Researcher: The target is small ribosomal subunit protein bS20 from Verrucomicrobiota.

Target sequence: MANTKASLKDIRQIEKRTEHNKQVRSRLKTLARKVKAARATGDSDQAKSAARDYIAASDKAAKSSIIHPNKANRHKASVSDLVR

Starting minibinder sequence: NEADEIVDYIWRRVNRIIEELIQIIEQMQDEGEDTEEAIEVLLLVAQYFTKRMNRMQDAVDDAEEEEEEEAAAARRRQ

A model of the two together, with the target as the first chain:
């Protein structure tokens, strides 16, 4: 049978995953700000590059269950004009 | 912003408390005490904390996205 007994390792793994999830969410915010800044300055190459990174990071975060797929879809829609 | 700082502060403080409780449990084990129930309770606390903090972070992120959408709509009307 699978071990149902909790261990200190399990608790530390939750903490490690929590910190990773926070870092991923922080990265998503940074990329969103980069897209917004690049749009504001008219730097089309930077805006497209940041948009591609934002889409990739959003997909990855949804695949890892860090954000809901609906949220990832909203993120991608918000920059879709930059990647057509 | 202030909401992000508050959420970050709570994450750090609760994680520190959980780690201190782990250290107490390790000392109990070194002294030969049975820690199975204490570990089970702490695991539930850690799982609950993670769930609550993710919900709080989602609420902060959603509020920020709504503000940006409202600002963009207001600019289009001007």

Modeller: All structures and outcomes here are computed, with effects on binding inferred from predicted complexes rather than measured.

Researcher: The first trial makes A46D and D61P in the binder. How does it fare?

Modeller: It ranks far worse than the starting design, which remains the incumbent. In the binder's second helix, A46 rests against target I14, and D61 forms salt bridges with target R25, K29 and K71. The variant has no reliable placement. Aspartate puts charge beside a hydrophobic side chain, while proline removes an acid and tends to break helices, so either could be responsible.

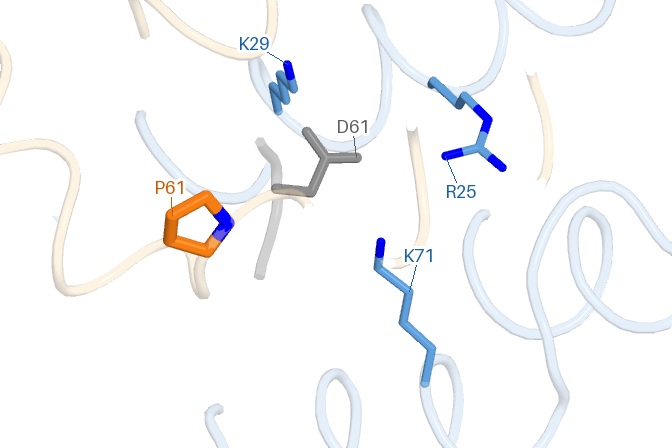
D61P near target R25, K29 and K71, with the variant laid onto the earlier pose, the old side chain gray, the new one orange and target residues blue. These views use one predicted model apiece and draw its polar contacts as dashes; the description keeps to bonds found in a majority of the models.

Researcher: What about I25E, E26D and L42Q?

Modeller: They are predicted to be severely damaging, and the incumbent stays. Binder I25 and E26, in the first helix, lie against target L8, with E26 also pairing with target R12. Binder L42, in the second, covers target I11. No convincing complex emerges, plausibly because two hydrophobic side chains turn polar while the acid gets shorter.

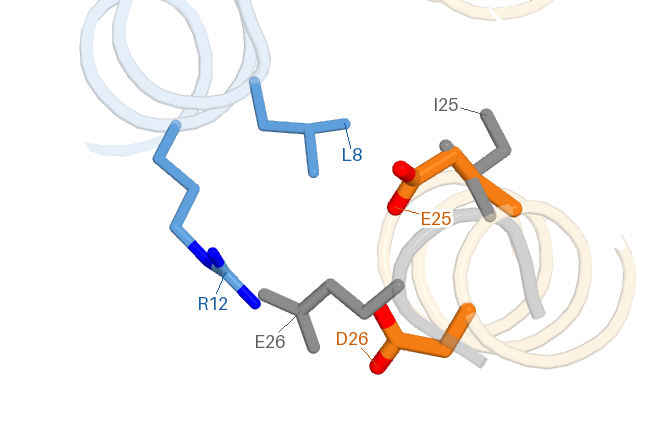
I25E and E26D beside target L8 and R12, with the variant overlaid on the earlier pose.

Researcher: And Q57F alone?

Modeller: It is predicted to be neutral and is not kept. In the second helix, Q57 leans on target R25, whereas phenylalanine reaches both R25 and K22, whose long carbon stems can support a ring. Binder W11 also picks up target E19, and binder T50 target T18. The extra contacts bring no clear gain.

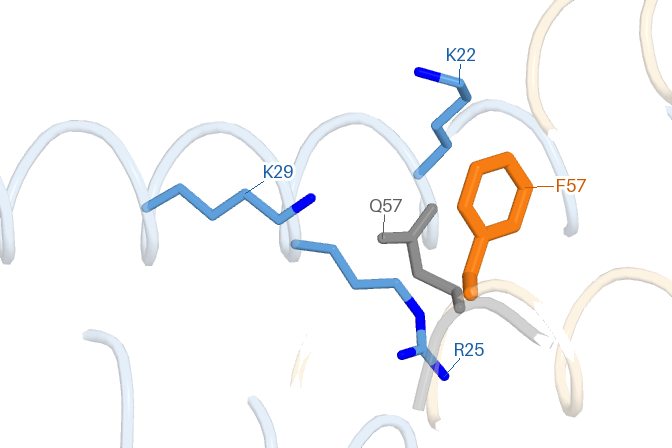
Q57F with target K22, R25 and K29.

Researcher: How do D8R, L43Y and E64D compare?

Modeller: They rank about level with the incumbent, which stands. D8R removes the first helix's salt bridge to target K22. In the second helix, tyrosine keeps L43's contacts with target A6, D10 and I11 and adds I14, which binder Q47 lets go. E64 only grazes target K29, and aspartate has no lasting partner. Gains and losses may cancel, or each may be small.

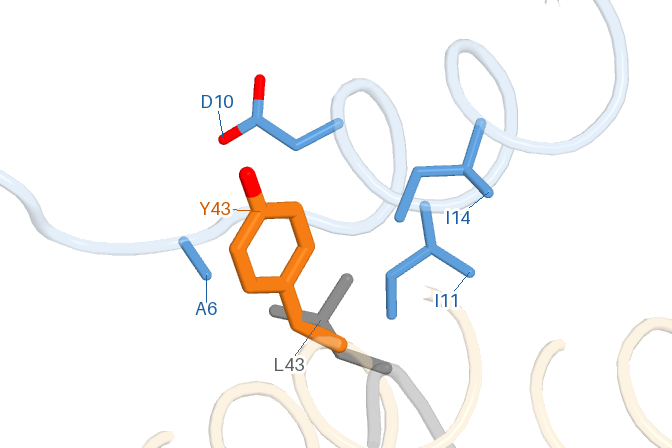
L43Y among target A6, D10, I11 and I14.

Researcher: Next are E19K, T50Q and Q57F.

Modeller: This set is predicted to be beneficial and becomes the incumbent. Binder E19, in the first helix, pairs with target R12 but sits near the like-charged target E15. Lysine gives up both the bridge and the repulsion, only brushing E15. In the second helix, T50 scarcely reaches target I14 and T18, while the longer glutamine packs against I14 and hydrogen-bonds to T18. F57 again meets K22 and R25. Since Q57F alone is neutral, the gain probably needs at least one of the other edits.

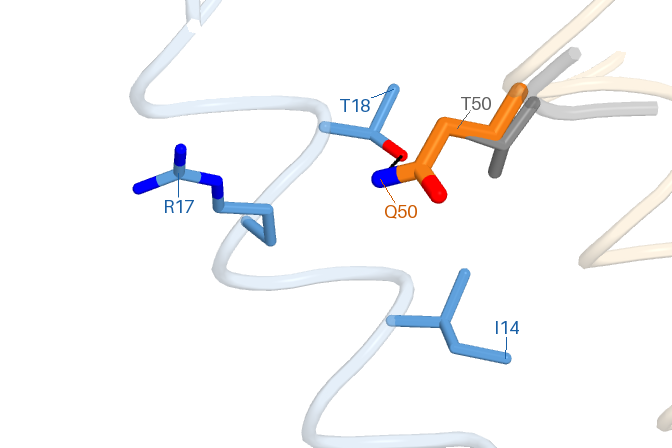
T50Q with target I14, R17 and T18.

Researcher: What happens with W11F, I22R and D58S?

Modeller: The variant scores below the incumbent and is dropped. In the first helix, F11 keeps tryptophan's contacts with target T18 and K22 but loses E19. R22 retains isoleucine's contact with target I11 and adds a salt bridge to E15, though it lies against the positive R12. In the second helix, serine gives up D58's bridges to target R25 and K71. Binder I25 also leaves target L8. The lost bridges are a plausible cost, but this trial cannot separate the edits.

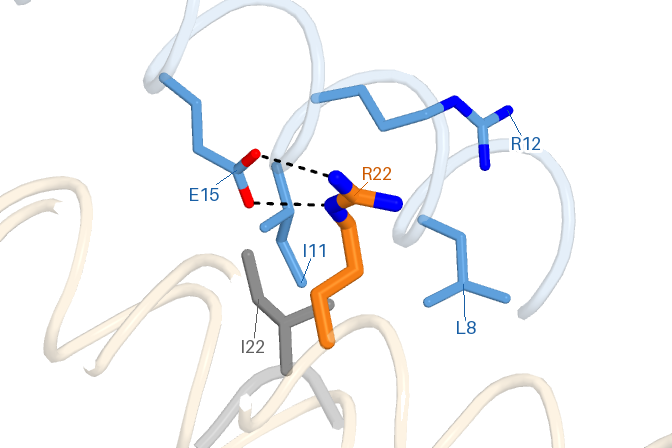
I22R with target L8, I11, R12 and E15.

Researcher: And I22V with E26P and L43E?

Modeller: The calculation strongly disfavors them, so nothing carries forward. The variant has no trustworthy pose. Valine offers target I11 less surface than I22 does, and proline may distort the first helix where E26 meets target L8 and R12. Glutamate replaces L43 with an acid beside target D10 and the hydrophobic I11. Any of these could contribute.

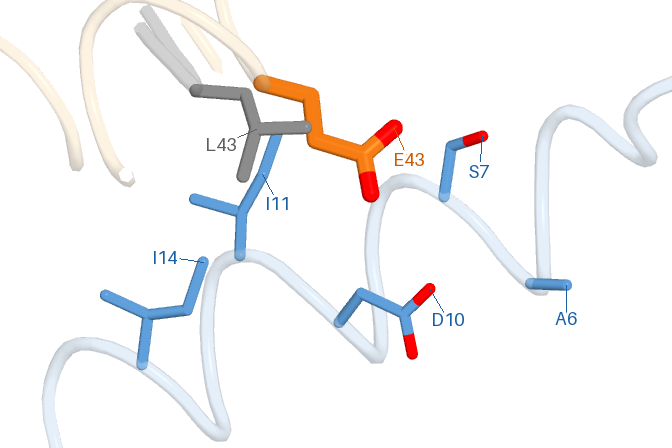
L43E with target A6, S7, D10, I11 and I14.

Researcher: What do I25V, E36K and L43V do?

Modeller: They rank worse, leaving the incumbent in place. V25 still touches target L8. In the second helix, E36 lies against target K5, but lysine has no stable contact, as might be expected between like charges. V43 keeps target I11 while losing leucine's reach to A6 and D10. A new bridge from binder K19 to target E15 apparently does not make up for the thinner coverage.

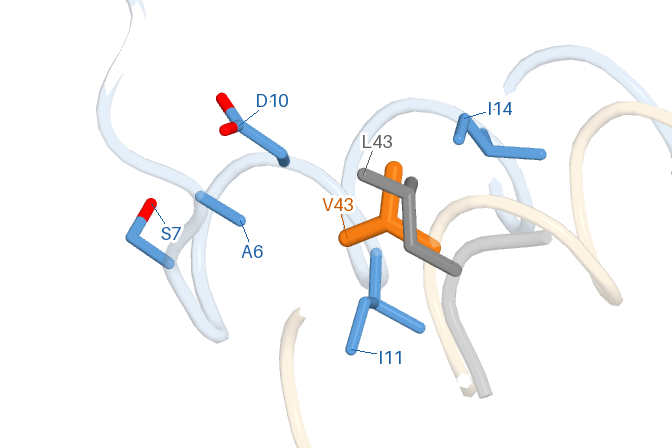
L43V with target A6, S7, D10, I11 and I14.

Researcher: How does I22R do by itself?

Modeller: It is predicted to be advantageous and joins the incumbent. Where isoleucine touches only target I11, arginine lies along I11, R12 and E15 and forms a salt bridge with E15. Its long stem and charged tip seem to suit this mixed surface, despite the nearby positive R12 and binder Q50 slipping off target I14. The earlier loss with I22R therefore probably involves W11F or D58S.

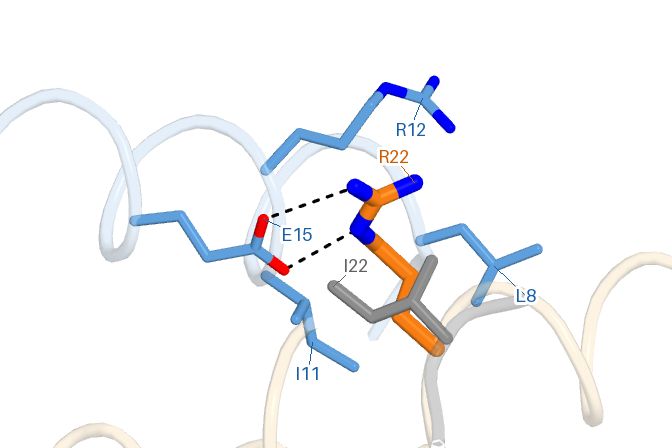
I22R on its own, with target L8, I11, R12 and E15.

Researcher: And I25E by itself?

Modeller: It scores far below the incumbent and is discarded. Isoleucine covers target L8, and with glutamate the prediction finds no dependable binding arrangement. This single edit suggests that L8 needs a nonpolar partner here, and it could be enough to explain the earlier result with E26D and L42Q.

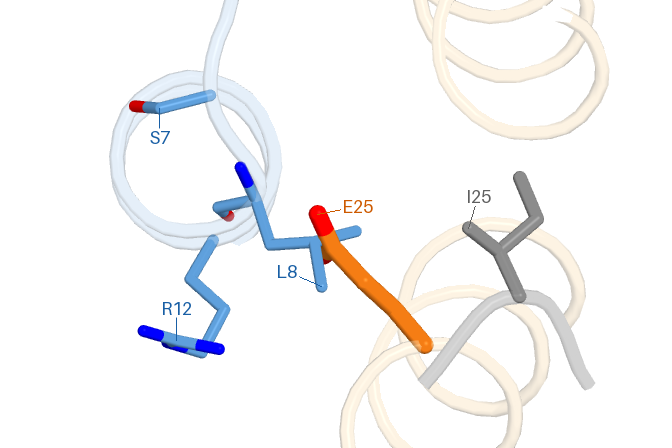
I25E near target S7, L8 and R12, with the variant placed on the earlier pose.

Researcher: What about L42A and E65R?

Modeller: The pair is predicted to be highly deleterious, so the incumbent holds. Alanine hardly reaches target I11, which L42 covers. Farther along the second helix, E65's salt bridge with target R74 gives way to one arginine pressed against another. Lost hydrophobic packing and charge repulsion are both likely costs, in unknown shares.

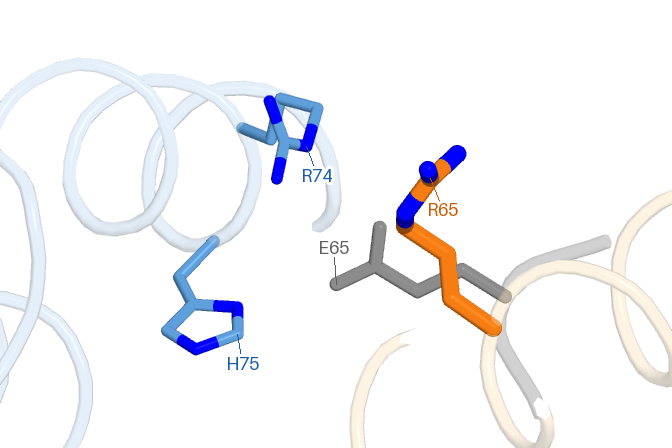
E65R with target R74 and H75.

Researcher: Then D58W?

Modeller: It ranks far worse and is not adopted. The bridges from D58 to target R25 and K71 disappear, and the binder shifts, with tryptophan settling against target S65, H68 and P69. Binder D8 loses its bridge to target K22, while binder D4 moves from target K29 to R25. A bulky neutral ring seems a poor replacement for an acid between these basic residues.

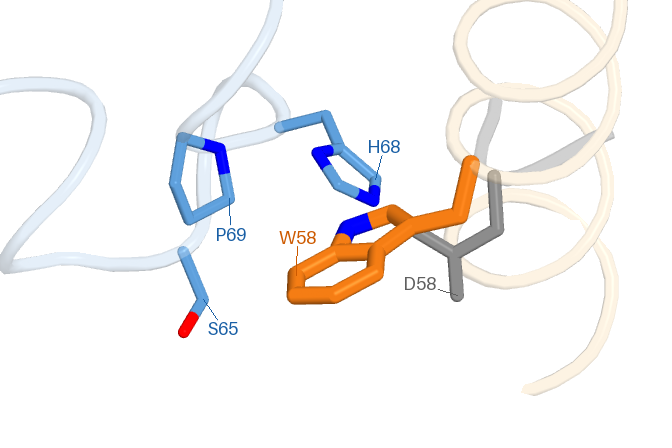
D58W with target S65, H68 and P69, with the old binder laid onto the new pose.

Researcher: How about W11F with D61E?

Modeller: The calculation favors this pair, making it the new incumbent. F11 keeps target T18 and K22 and gives up E19. E61 retains aspartate's bridges to target R25 and K71, while its contact with K29 changes from a salt bridge to packing. Binder Q50 regains target I14. The longer acid may fit this basic cluster better, but the contacts do not clearly explain the gain, and neither edit is isolated.

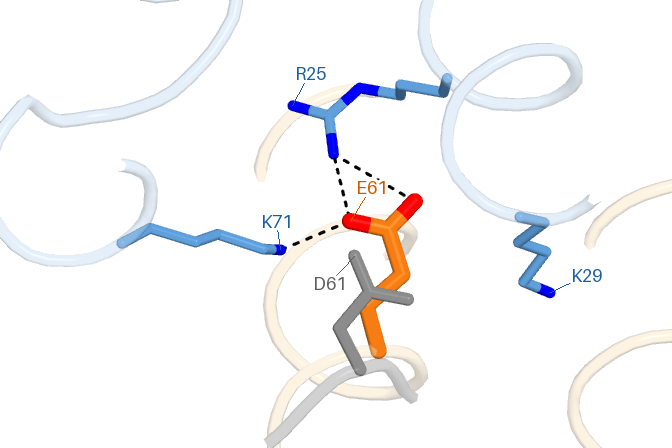
D61E with target R25, K29 and K71.

Researcher: What comes of E36D, M56L and E66A?

Modeller: They are predicted to be tolerated, with no clear gain, and are left out. All sit in the second helix. D36 keeps glutamate's contact with target K5 and adds a salt bridge, which may be worth little at an exposed edge. Binder positions 56 and 66 make no persistent target contact before or after.

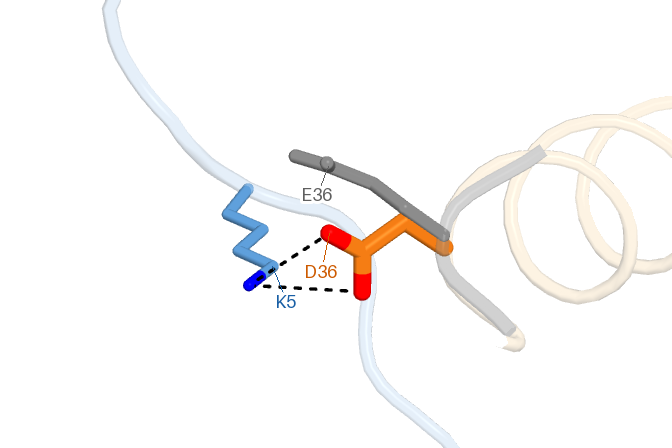
E36D with target K5.

Researcher: And I39T with D58S?

Modeller: This variant ranks worse, and the incumbent is unchanged. I39, in the second helix, sits against target A6, S7 and L8. The smaller, more polar threonine keeps S7 and L8 but trades A6 for T4. S58 offers a hydrogen bond to target R25 in place of aspartate's bridges to R25 and K71. Suspicion of D58S grows, though I39T may share the cost.

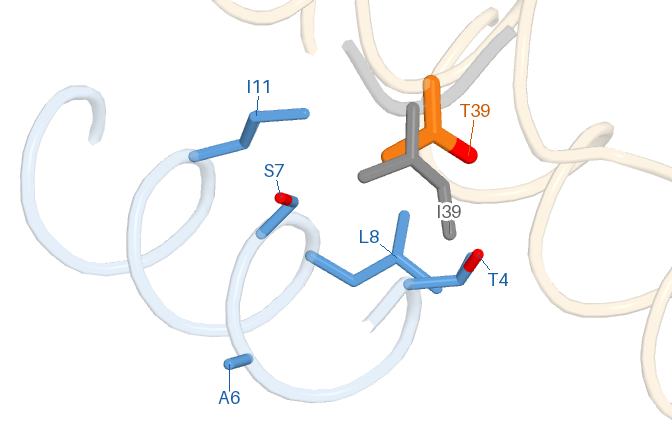
I39T with target T4, A6, S7, L8 and I11.

Researcher: What about D8F, E26A and L42D?

Modeller: They score far below the incumbent and are set aside. The complex cannot be placed with confidence. The edits remove the acids that pair binder D8 with target K22 and binder E26 with target R12, and put a charge where L42 covers target I11. Replacing L42 with glutamine, alanine or aspartate accompanies a large drop each time, though always alongside other edits.

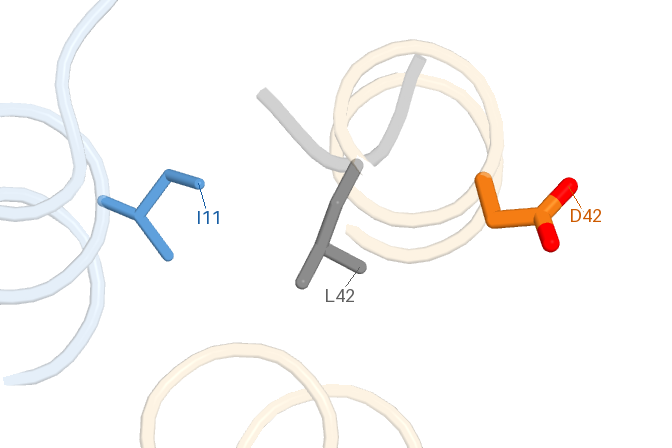
L42D beside target I11, with the variant superimposed on the earlier pose.

Researcher: How do R22Q and E61P fare?

Modeller: They are predicted to be very damaging, so neither is retained. Again there is no credible pose. Glutamine cannot reproduce R22's salt bridge with target E15, and proline removes E61's charge from target R25 and K71 while probably disturbing the helix. The uncharged isoleucine at binder position 22 still permits a pose, so proline is the likelier cause.

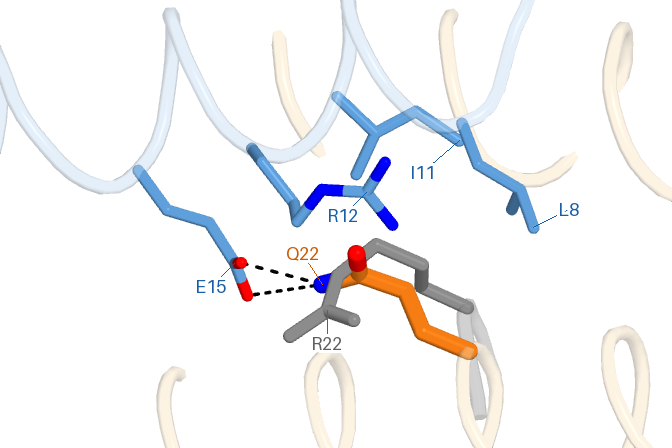
R22Q with target L8, I11, R12 and E15.

Researcher: And Q47E, D58S and E61D?

Modeller: They are heavily disfavored by the calculation, and the incumbent remains. E47 still touches target I14, as glutamine does, but brings a charge to it. S58 only skims target K71, and D61 bridges target K29 and K71 instead of R25 and K71. R25 thus loses its bridges from both positions, and binder E65 loses its bridge to target R74. Weaker pairing across this basic surface may explain the drop.

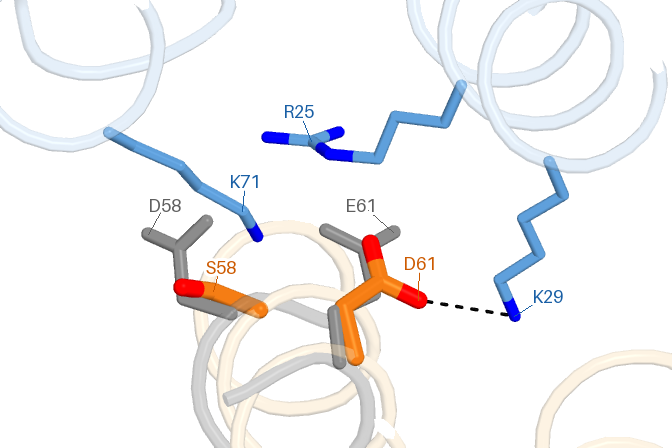
E61D and D58S with target R25, K29 and K71.

Researcher: Which design is best overall?

Modeller: The one carrying W11F, E19K, I22R, T50Q, Q57F and D61E. It ranks far better than the start, and its predicted interface is confident.

Final sequence: NEADEIVDYIFRRVNRIIKELRQIIEQMQDEGEDTEEAIEVLLLVAQYFQKRMNRMFDAVEDAEEEEEEEAAAARRRQ

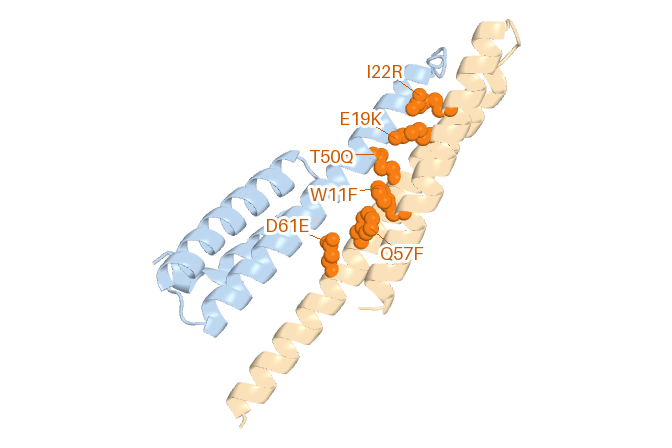
The final complex, with the target pale blue, the binder pale orange and side chains that differ from the start as orange spheres.

Researcher: What does this target want from a binder?

Modeller: The predictions favor hydrophobic cover for target L8, I11 and I14, supplied by binder I25, I39, L42, L43 and A46, with the most direct evidence for I25. Beside that patch, they favor arginine at binder position 22, spanning target I11 and E15. The best design also has glutamine at 50 for target T18 and aromatic rings at 11 and 57 near target K22, though their individual benefit is unproven.

They also favor acids at binder positions 58, 61, 62 and 65, facing target R25, K71 and R74, with glutamate at 61 in the best design. Every variant that loses D58 ranks worse. The changes to avoid, by these predictions, are charged or much smaller side chains in the hydrophobic patch, prolines within the helices, and neutral or positive replacements for the acids facing that basic cluster.